Study questions on a minibinder for a DUF4440 domain

The target is the DUF4440 domain-containing protein from Methylophilaceae, with this sequence: MTNSDFNAVATQLNQAWDAAFNVKDHAQVVSFYDDEATVLPAGAGQVNGKDALLTFWQGAIASGIVDHKLELIHAEADGNLAFQRGHWSAAVVNAEGQRQSFSGNVHLLYRKQADGNWKLLSHIWN
The binder is a 65-residue, three-helix minibinder, and its starting sequence is: DDPFEEFLEAFFKPVSLEEYLEKLEEMLELIKKYNKNGERLIEYFEESIEYFKEELEEEEEEEEQ

Modelled complex:
Amino acid sequence: MTNSDFNAVATQLNQAWDAAFNVKDHAQVVSFYDDEATVLPAGAGQVNGKDALLTFWQGAIASGIVDHKLELIHAEADGNLAFQRGHWSAAVVNAEGQRQSFSGNVHLLYRKQADGNWKLLSHIWN
Amino acid sequence: DDPFEEFLEAFFKPVSLEEYLEKLEEMLELIKKYNKNGERLIEYFEESIEYFKEELEEEEEEEEQ
């Protein structure tokens, strides 16, 4: 499998993840994660497994994070695993209507499922 | 005060290069643990990490000058 093949897949996965987050569907966001997934937030503690991920992503949405966007730098796949290096961006709108934008680096690790779909096994950002 | 302010501060906290590289080392260990029939992914990931480190080190040097 060539790098260009998985770049297209990773781009589609980014778009699906962003769409779910941006319509505030935290359950759909968590559906993109592997059953054994871990998330390492920039400053928060490690989040392991789907029950904790539901709480975490619901908290992010409830905290007012909006306009999330994942931008691919590159992605590689070989065998049952794949990874992406990318940039993320998002915004928060405060109670006074003021918008603050944030961005950083993100790395995503995927595992191929029995049905051939790719799920997030690890998700880290800064 | 906003009850979610602490969540946002942690979510968006600036992380040192050293701390982020520790997280990338954990991801590399997951690649090694779960890899099946994909012997080159470790090499691809290590190469990607090296490029990432060089980019960030260049940014730090420019800020110190």

Every structure and every binding effect described here is a computer prediction, and none has been measured. Whether any of these designs binds in reality is unknown.

The target's site is a largely greasy groove with polar edges. The binder's helix 1 lies against a target helix carrying F56, G59, A60 and S63, and its F11 and F12 reach toward I65, W88 and W125. Helix 2 crosses strands that present L40, H107, L109 and I124. Helix 3 runs along E76, D78, F83 and R85, where greasy and charged side chains sit close together. Each step below changes the best design so far, called the reference, and asks how the change fares against it. The first reference is the starting design.

What happens when three tyrosines on helices 2 and 3 turn polar or acidic together, through the substitutions Y34E, Y44Q and Y51E? The modelled interaction gets weaker, so the starting design remains the reference. Y34 lies against the target's L81, R111 and L121, and its backbone hydrogen-bonds to N80. E34 keeps only L81 and adds a salt bridge with R111. Q44 holds the same neighbors as Y44, E76 and F83, while position 51 makes only slight contact with the target either way. The lost aromatic contact at position 34 may matter, but the three substitutions come together and none can be singled out.

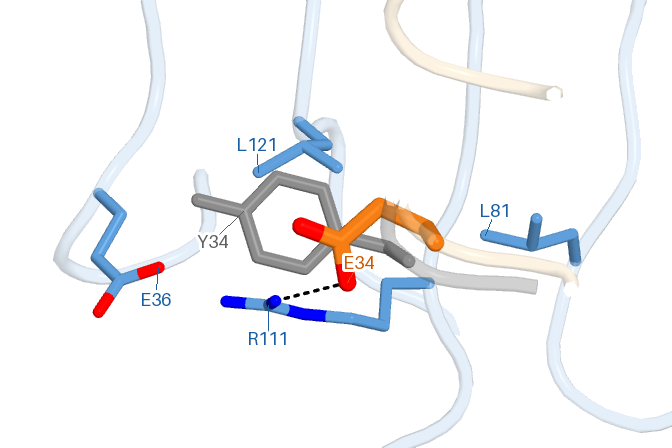
Y34E in the starting design, with the old side chain gray, the new one orange, and the target's E36, L81, R111 and L121 blue. These views use one predicted model apiece and draw its polar contacts as dashes; the text counts only contacts that most of the models share.

What if position 34 becomes greasy instead, with Y34I alone? This is predicted to diminish binding by a large margin, and the reference is unchanged. The tyrosine's contacts with the target's L81, R111 and L121 are known, but the isoleucine design is not placed reliably on the target. Its contacts therefore can't be read, and they can't say why it fares so badly.

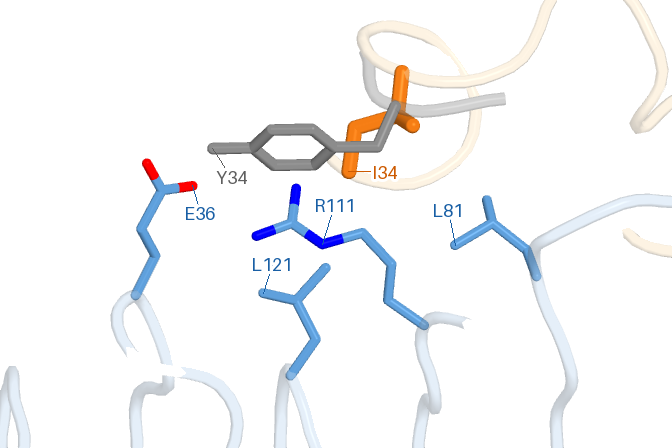
Y34I, shown with the target's E36, L81, R111 and L121.

Can the end of helix 1 and the loop after it be improved by A10M, K13G and V15K? Yes: the trio outperforms the starting design in silico, and all three substitutions carry forward into a new reference. A10 touches the target's A44, whereas M10 reaches P41 and F56 and keeps the backbone hydrogen bond with G43. G13 gives up most of the lysine's contact with G43. K15 loses A42 but stays against N126, and its side chain hydrogen-bonds to the backbone of S103. The longer, greasy methionine probably suits its nonpolar neighbors, though the gain belongs to the group.

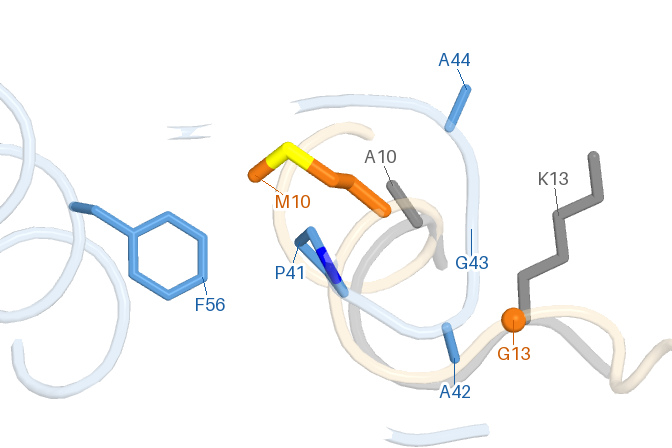
A10M and K13G, shown with the target's P41, A42, G43, A44 and F56.

Does a still larger side chain at position 10 help when helix 3 changes too, as in M10W, L41Q and F45L? The modelled interaction gets much weaker, and the reference stays as it was. W10 keeps P41 and F56 and adds contacts with the target's G43 and V47, so position 10 loses nothing visible. On helix 3, L41 nestles among E76, A77, D78, L81, A82 and F83, but Q41 keeps only D78 and L81, with a new hydrogen bond to the backbone of L81. L45 loses F83 and has only a faint contact with H107. A polar side chain replacing a greasy one at position 41 is a plausible cost, but the step doesn't isolate it.

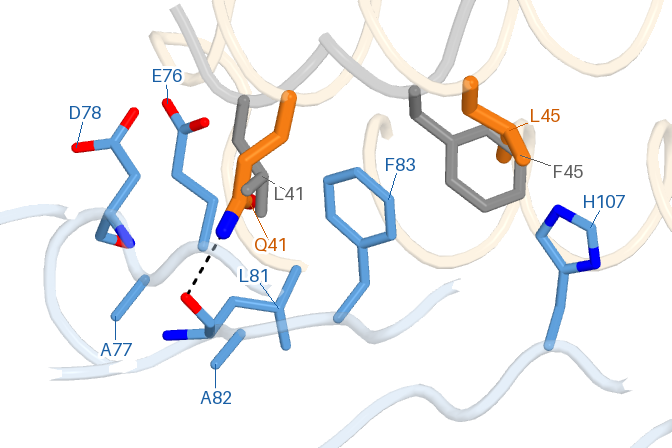
L41Q and F45L, shown with the target's E76, A77, D78, L81, A82, F83 and H107.

Do conservative swaps do better, with K23R and L24I on helix 2 and F45V on helix 3? They don't: the trio underperforms the reference in silico, and none is kept. R23 stays near the target's L40 and I124 and still hydrogen-bonds to the backbone of P41, but its bond shifts from the backbone of A42 to that of L40. I24 keeps H107 and loses I124, while V45 keeps F83 and loses H107. The smaller valine probably fills less space than the phenylalanine, yet the drop can't be assigned to any one substitution.

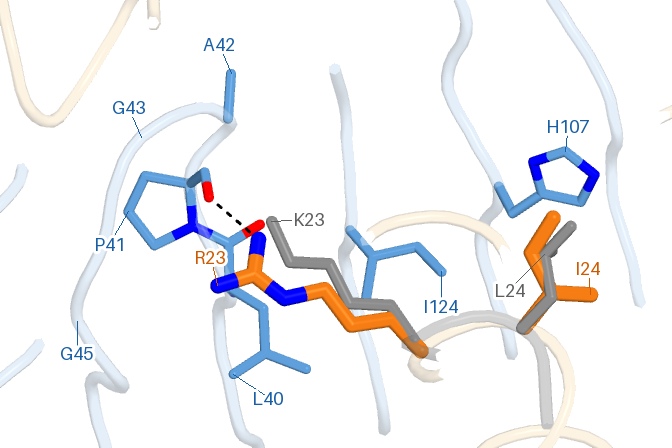
K23R and L24I, shown with the target's L40, P41, A42, G43, G45, H107 and I124.

What does reversing a charge do near the end of helix 3, with E54K? The prediction barely moves, and the reference is kept. Neither E54 nor K54 has a steady contact with the target, so a neutral result is unsurprising.

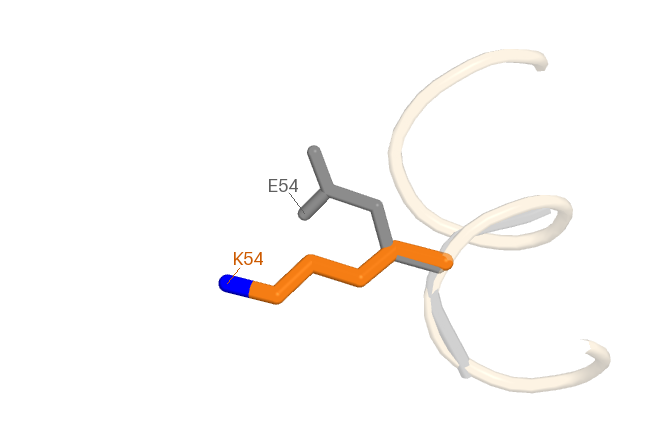
E54K, with no target residue close enough to be drawn.

What if the tyrosine near the start of helix 2 becomes a long, charged side chain, Y20R? Binding is predicted to fall sharply, and the reference doesn't change. Y20 lies against the target's N105, H107, I124, W125 and N126, and its side chain hydrogen-bonds to H107, both to the side chain and to the backbone. R20 keeps only N126. The likely reason is the loss of an aromatic ring that suits this mix of greasy and polar neighbors.

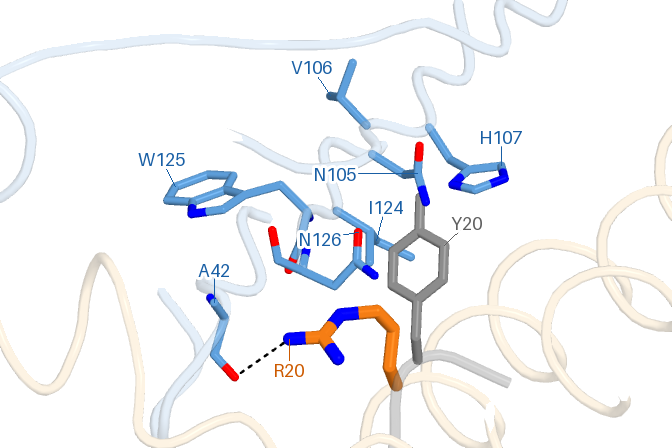
Y20R, shown with the target's A42, N105, V106, H107, I124, W125 and N126.

How does Y34E fare by itself, now that the reference carries M10, G13 and K15? It is about level with the reference, which stays in place. Here Y34 touches the target's L81 and L121, and E34 keeps L81 while forming a salt bridge with R111. The attraction between opposite charges may make up for the lost aromatic contact.

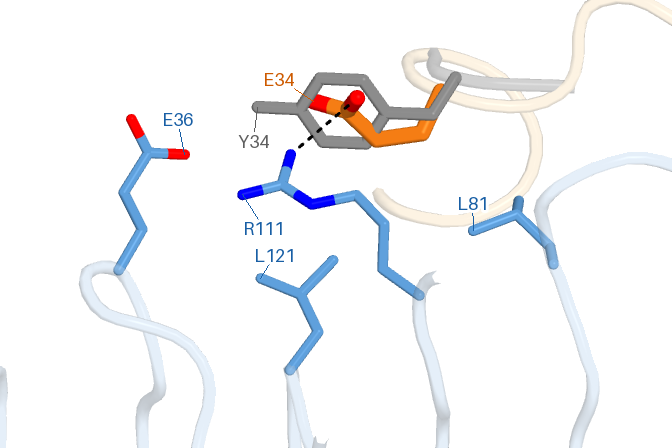
Y34E in the later reference, shown with the target's E36, L81, R111 and L121.

Can the middle of helix 2 take a proline, L30P? The modelled interaction gets far weaker, and leucine remains in the reference. Both L30 and P30 touch the target's L109, so the direct contact doesn't explain the result. Proline tends to disrupt a helix, which may disturb the binder itself.

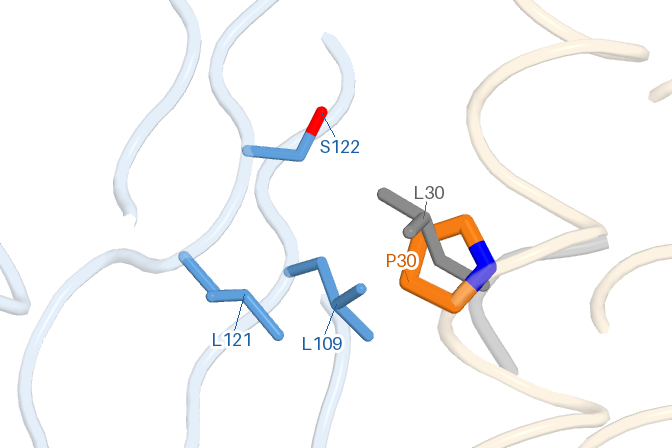
L30P, shown with the target's L109, L121 and S122.

Do three scattered substitutions, E9D, G13Y and S48T, add up to anything? In silico they neither gain nor lose noticeably, and none is adopted. D9 loses a faint contact with the target's G43. Y13 touches F102 and forms a backbone hydrogen bond with G43, where G13 has only slight contact. T48 keeps the serine's hydrogen bond to H107 but not its closer packing. Small gains and losses may cancel, though the step can't show that.

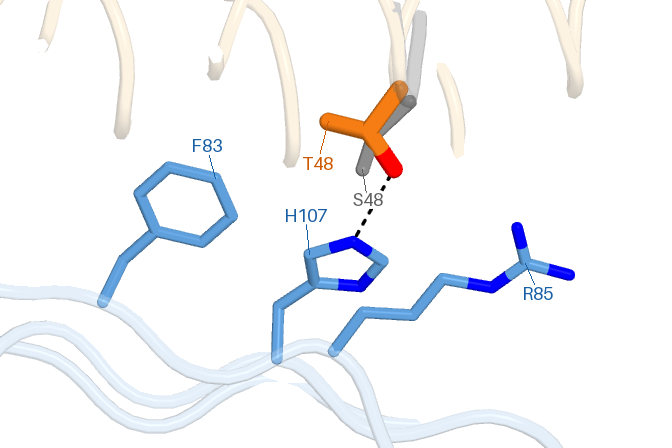
S48T, shown with the target's F83, R85 and H107.

What does trimming a large aromatic on helix 1 do, with F12A? There is little predicted change, and the reference keeps its phenylalanine. F12 sits among the target's I65, W88, V92 and F102, while A12 retains only F102. F11 next door picks up W88, but the contacts don't fully explain why so large a loss costs so little.

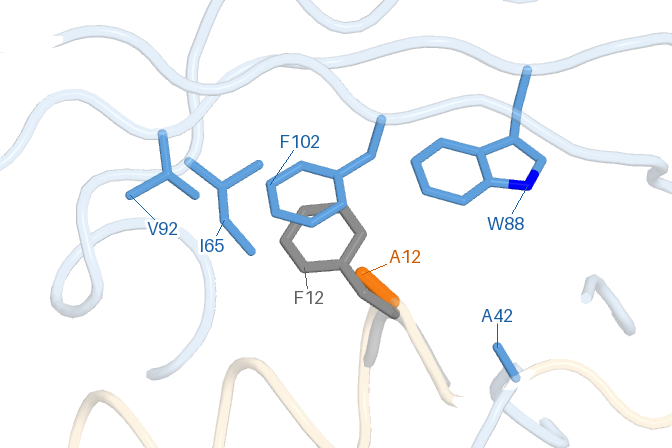
F12A, shown with the target's A42, I65, W88, V92 and F102.

Can the first phenylalanine of helix 1 become positively charged, F4R? The design scarcely shifts in the prediction, and the reference stands. F4 lies against the target's A62 and S63. R4 loses A62, stays near S63 and hydrogen-bonds to its backbone. That polar contact may offset the lost greasy one.

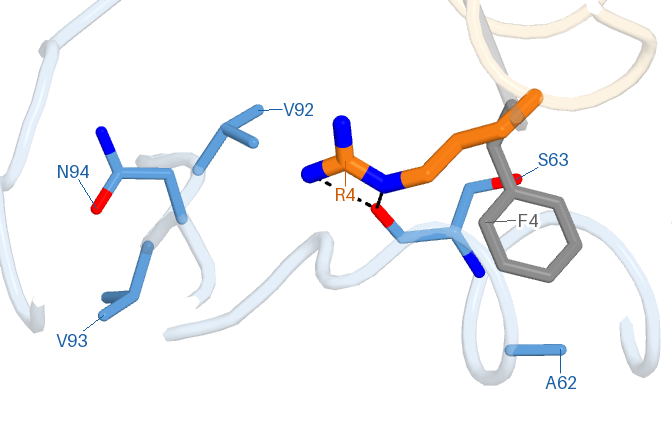
F4R, shown with the target's A62, S63, V92, V93 and N94.

What if helix 2 turns greasier through K23F and Y34L, while helix 3 takes F45Y? The trio is predicted to diminish binding heavily, and the reference is untouched. F23 gains contact with the target's T38 and Q46 and keeps L40 and I124, but gives up the lysine's hydrogen bonds to the backbone of P41 and A42. L34 keeps L81 and loses L121. Y45 loses both F83 and H107, leaving a weak contact with L109. Phenylalanine's side chain can't form the lysine's hydrogen bonds, a likely cost, though its share is unknown.

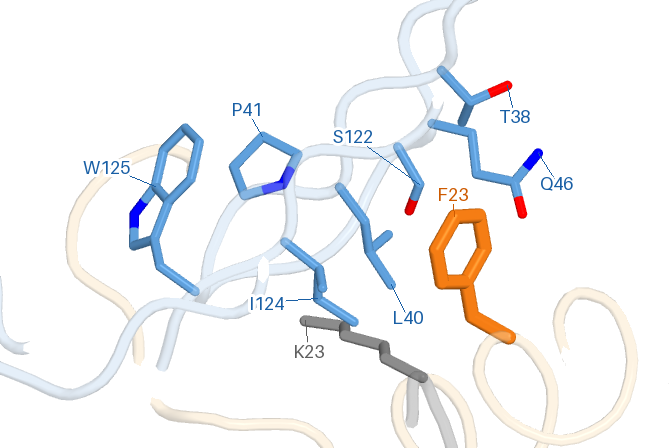
K23F, shown with the target's T38, L40, P41, Q46, S122, I124 and W125.

Does a longer, positive side chain on helix 2 find a partner, with E26R? It does, yet the modelled interaction holds steady and the reference remains. E26 has only a slight contact with the target's L40, while R26 lies against L40 and hydrogen-bonds to Q46. The added contacts evidently count for little in the prediction, and nothing in them says why.

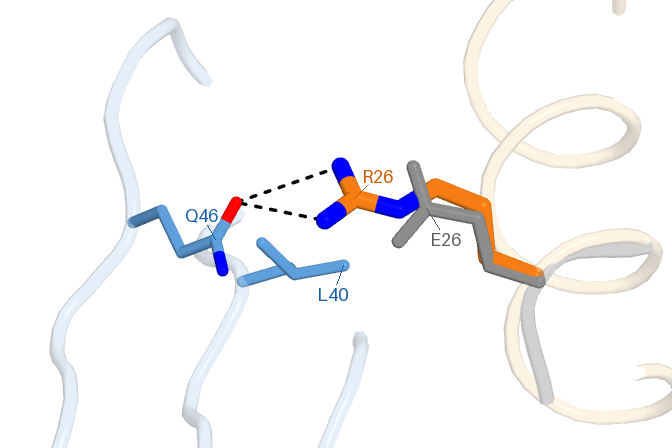
E26R, shown with the target's L40 and Q46.

What if position 20 becomes small and polar, Y20T, alongside S16Q and Y44W? The combination underperforms badly in silico, and none of it is kept. T20 retains only the target's N126, losing N105, H107, I124 and W125 along with both hydrogen bonds to H107. Q16 trades a slight contact with N126 for one with A42, and W44 keeps E76 but loses F83. The small threonine probably can't replace the tyrosine's broad contact, which fits the fall seen with Y20R, but here the other two substitutions may contribute.

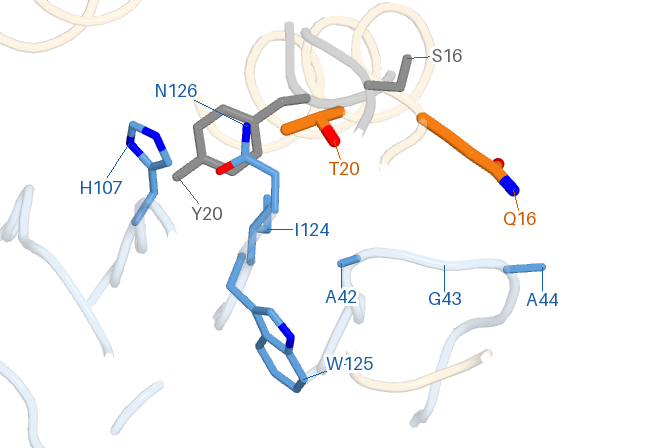
Y20T and S16Q, shown with the target's A42, G43, A44, H107, I124, W125 and N126.

Does it matter whether position 51 on helix 3 is aromatic, as tested by Y51L? Hardly, by this prediction, and the reference goes on unchanged. Y51 rests against the target's R85, and L51 has only a trace of that contact. This spot seems to add little.

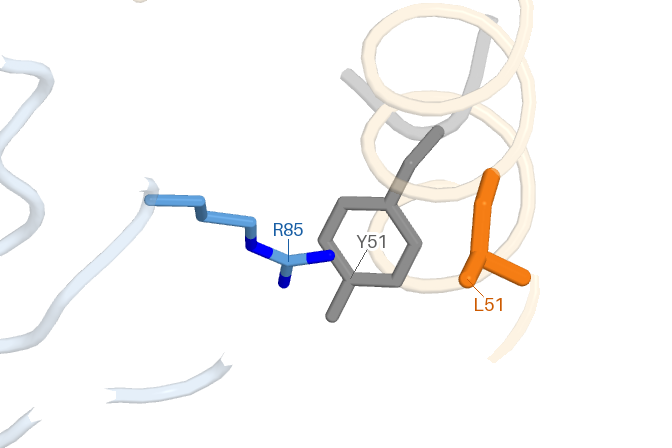
Y51L, shown with the target's R85.

Can the greasy face of helix 1 shrink through F4L and F7N while helix 2 gains a charge through I31K? The modelled interaction weakens, and all three are dropped. L4 keeps the target's S63 but loses A62. N7 keeps G59 and loses F56 and A60. K31 still touches L109 and adds L81. Asparagine is smaller and more polar than phenylalanine, so it probably suits this greasy patch less well, but the step doesn't separate the three.

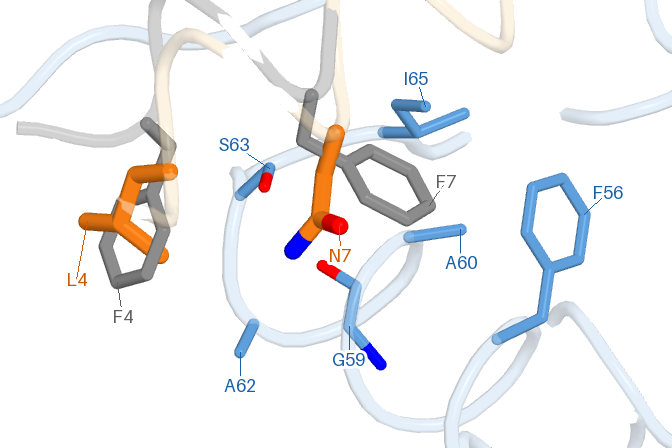
F7N and F4L, shown with the target's F56, G59, A60, A62, S63 and I65.

What does a negative charge do in the middle of helix 3, with S48D? It is predicted to boost binding, and the substitution joins the reference. S48 touches the target's H107 and hydrogen-bonds to it. D48 keeps both contacts, adds a hydrogen bond to H74 and forms a salt bridge with R85. The charge attraction to R85 is the likely reason.

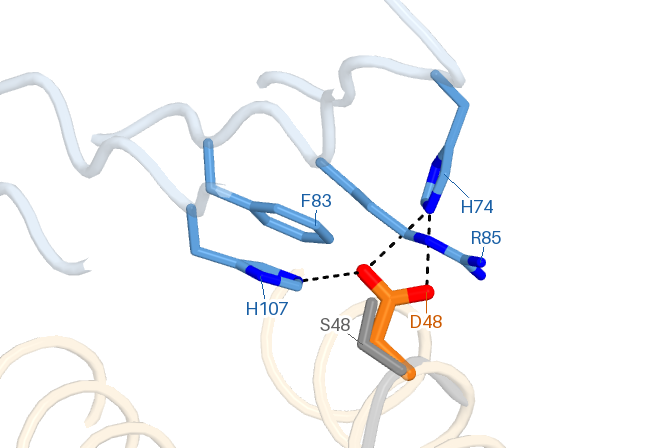
S48D, shown with the target's H74, F83, R85 and H107.

That last reference is the best design overall, predicted to outperform the start and carrying A10M, K13G, V15K and S48D: DDPFEEFLEMFFGPKSLEEYLEKLEEMLELIKKYNKNGERLIEYFEEDIEYFKEELEEEEEEEEQ

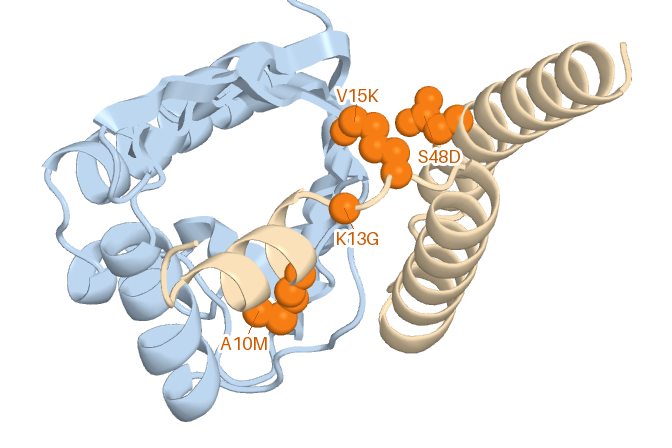
The whole final complex, with the target pale blue, the binder pale orange, and side chains that differ from the start as orange spheres.

What, then, does this target want from a binder? The predictions favor a tyrosine at position 20 above all, set among the target's N105, H107, I124, W125 and N126. Arginine alone costs heavily there, and a group containing threonine does too. At position 48 they favor an acid that can pair with the target's R85, since aspartate helps by itself while threonine, in a group, changes nothing.

Position 10 appears to suit a long, greasy side chain near P41 and F56. Methionine arrives in a successful group, so its own share is unproven, as are those of G13 and K15. Position 41 probably wants a greasy side chain, and position 23 a lysine, but the evidence against their replacements comes only from groups. The same caution covers the phenylalanines at 7 and 45, whose replacements appear only in groups that do worse.

Some positions look forgiving. Single substitutions at 4, 12, 26, 51 and 54 make little predicted difference, and position 34 accepts glutamate in the later reference, though isoleucine in the starting design fares very poorly. What the predictions most clearly advise against is a proline at position 30, inside helix 2, and the loss of the tyrosine at 20. They also suggest that extra contacts alone are a poor guide: E26R gains some without benefit, and F12A loses several at little cost.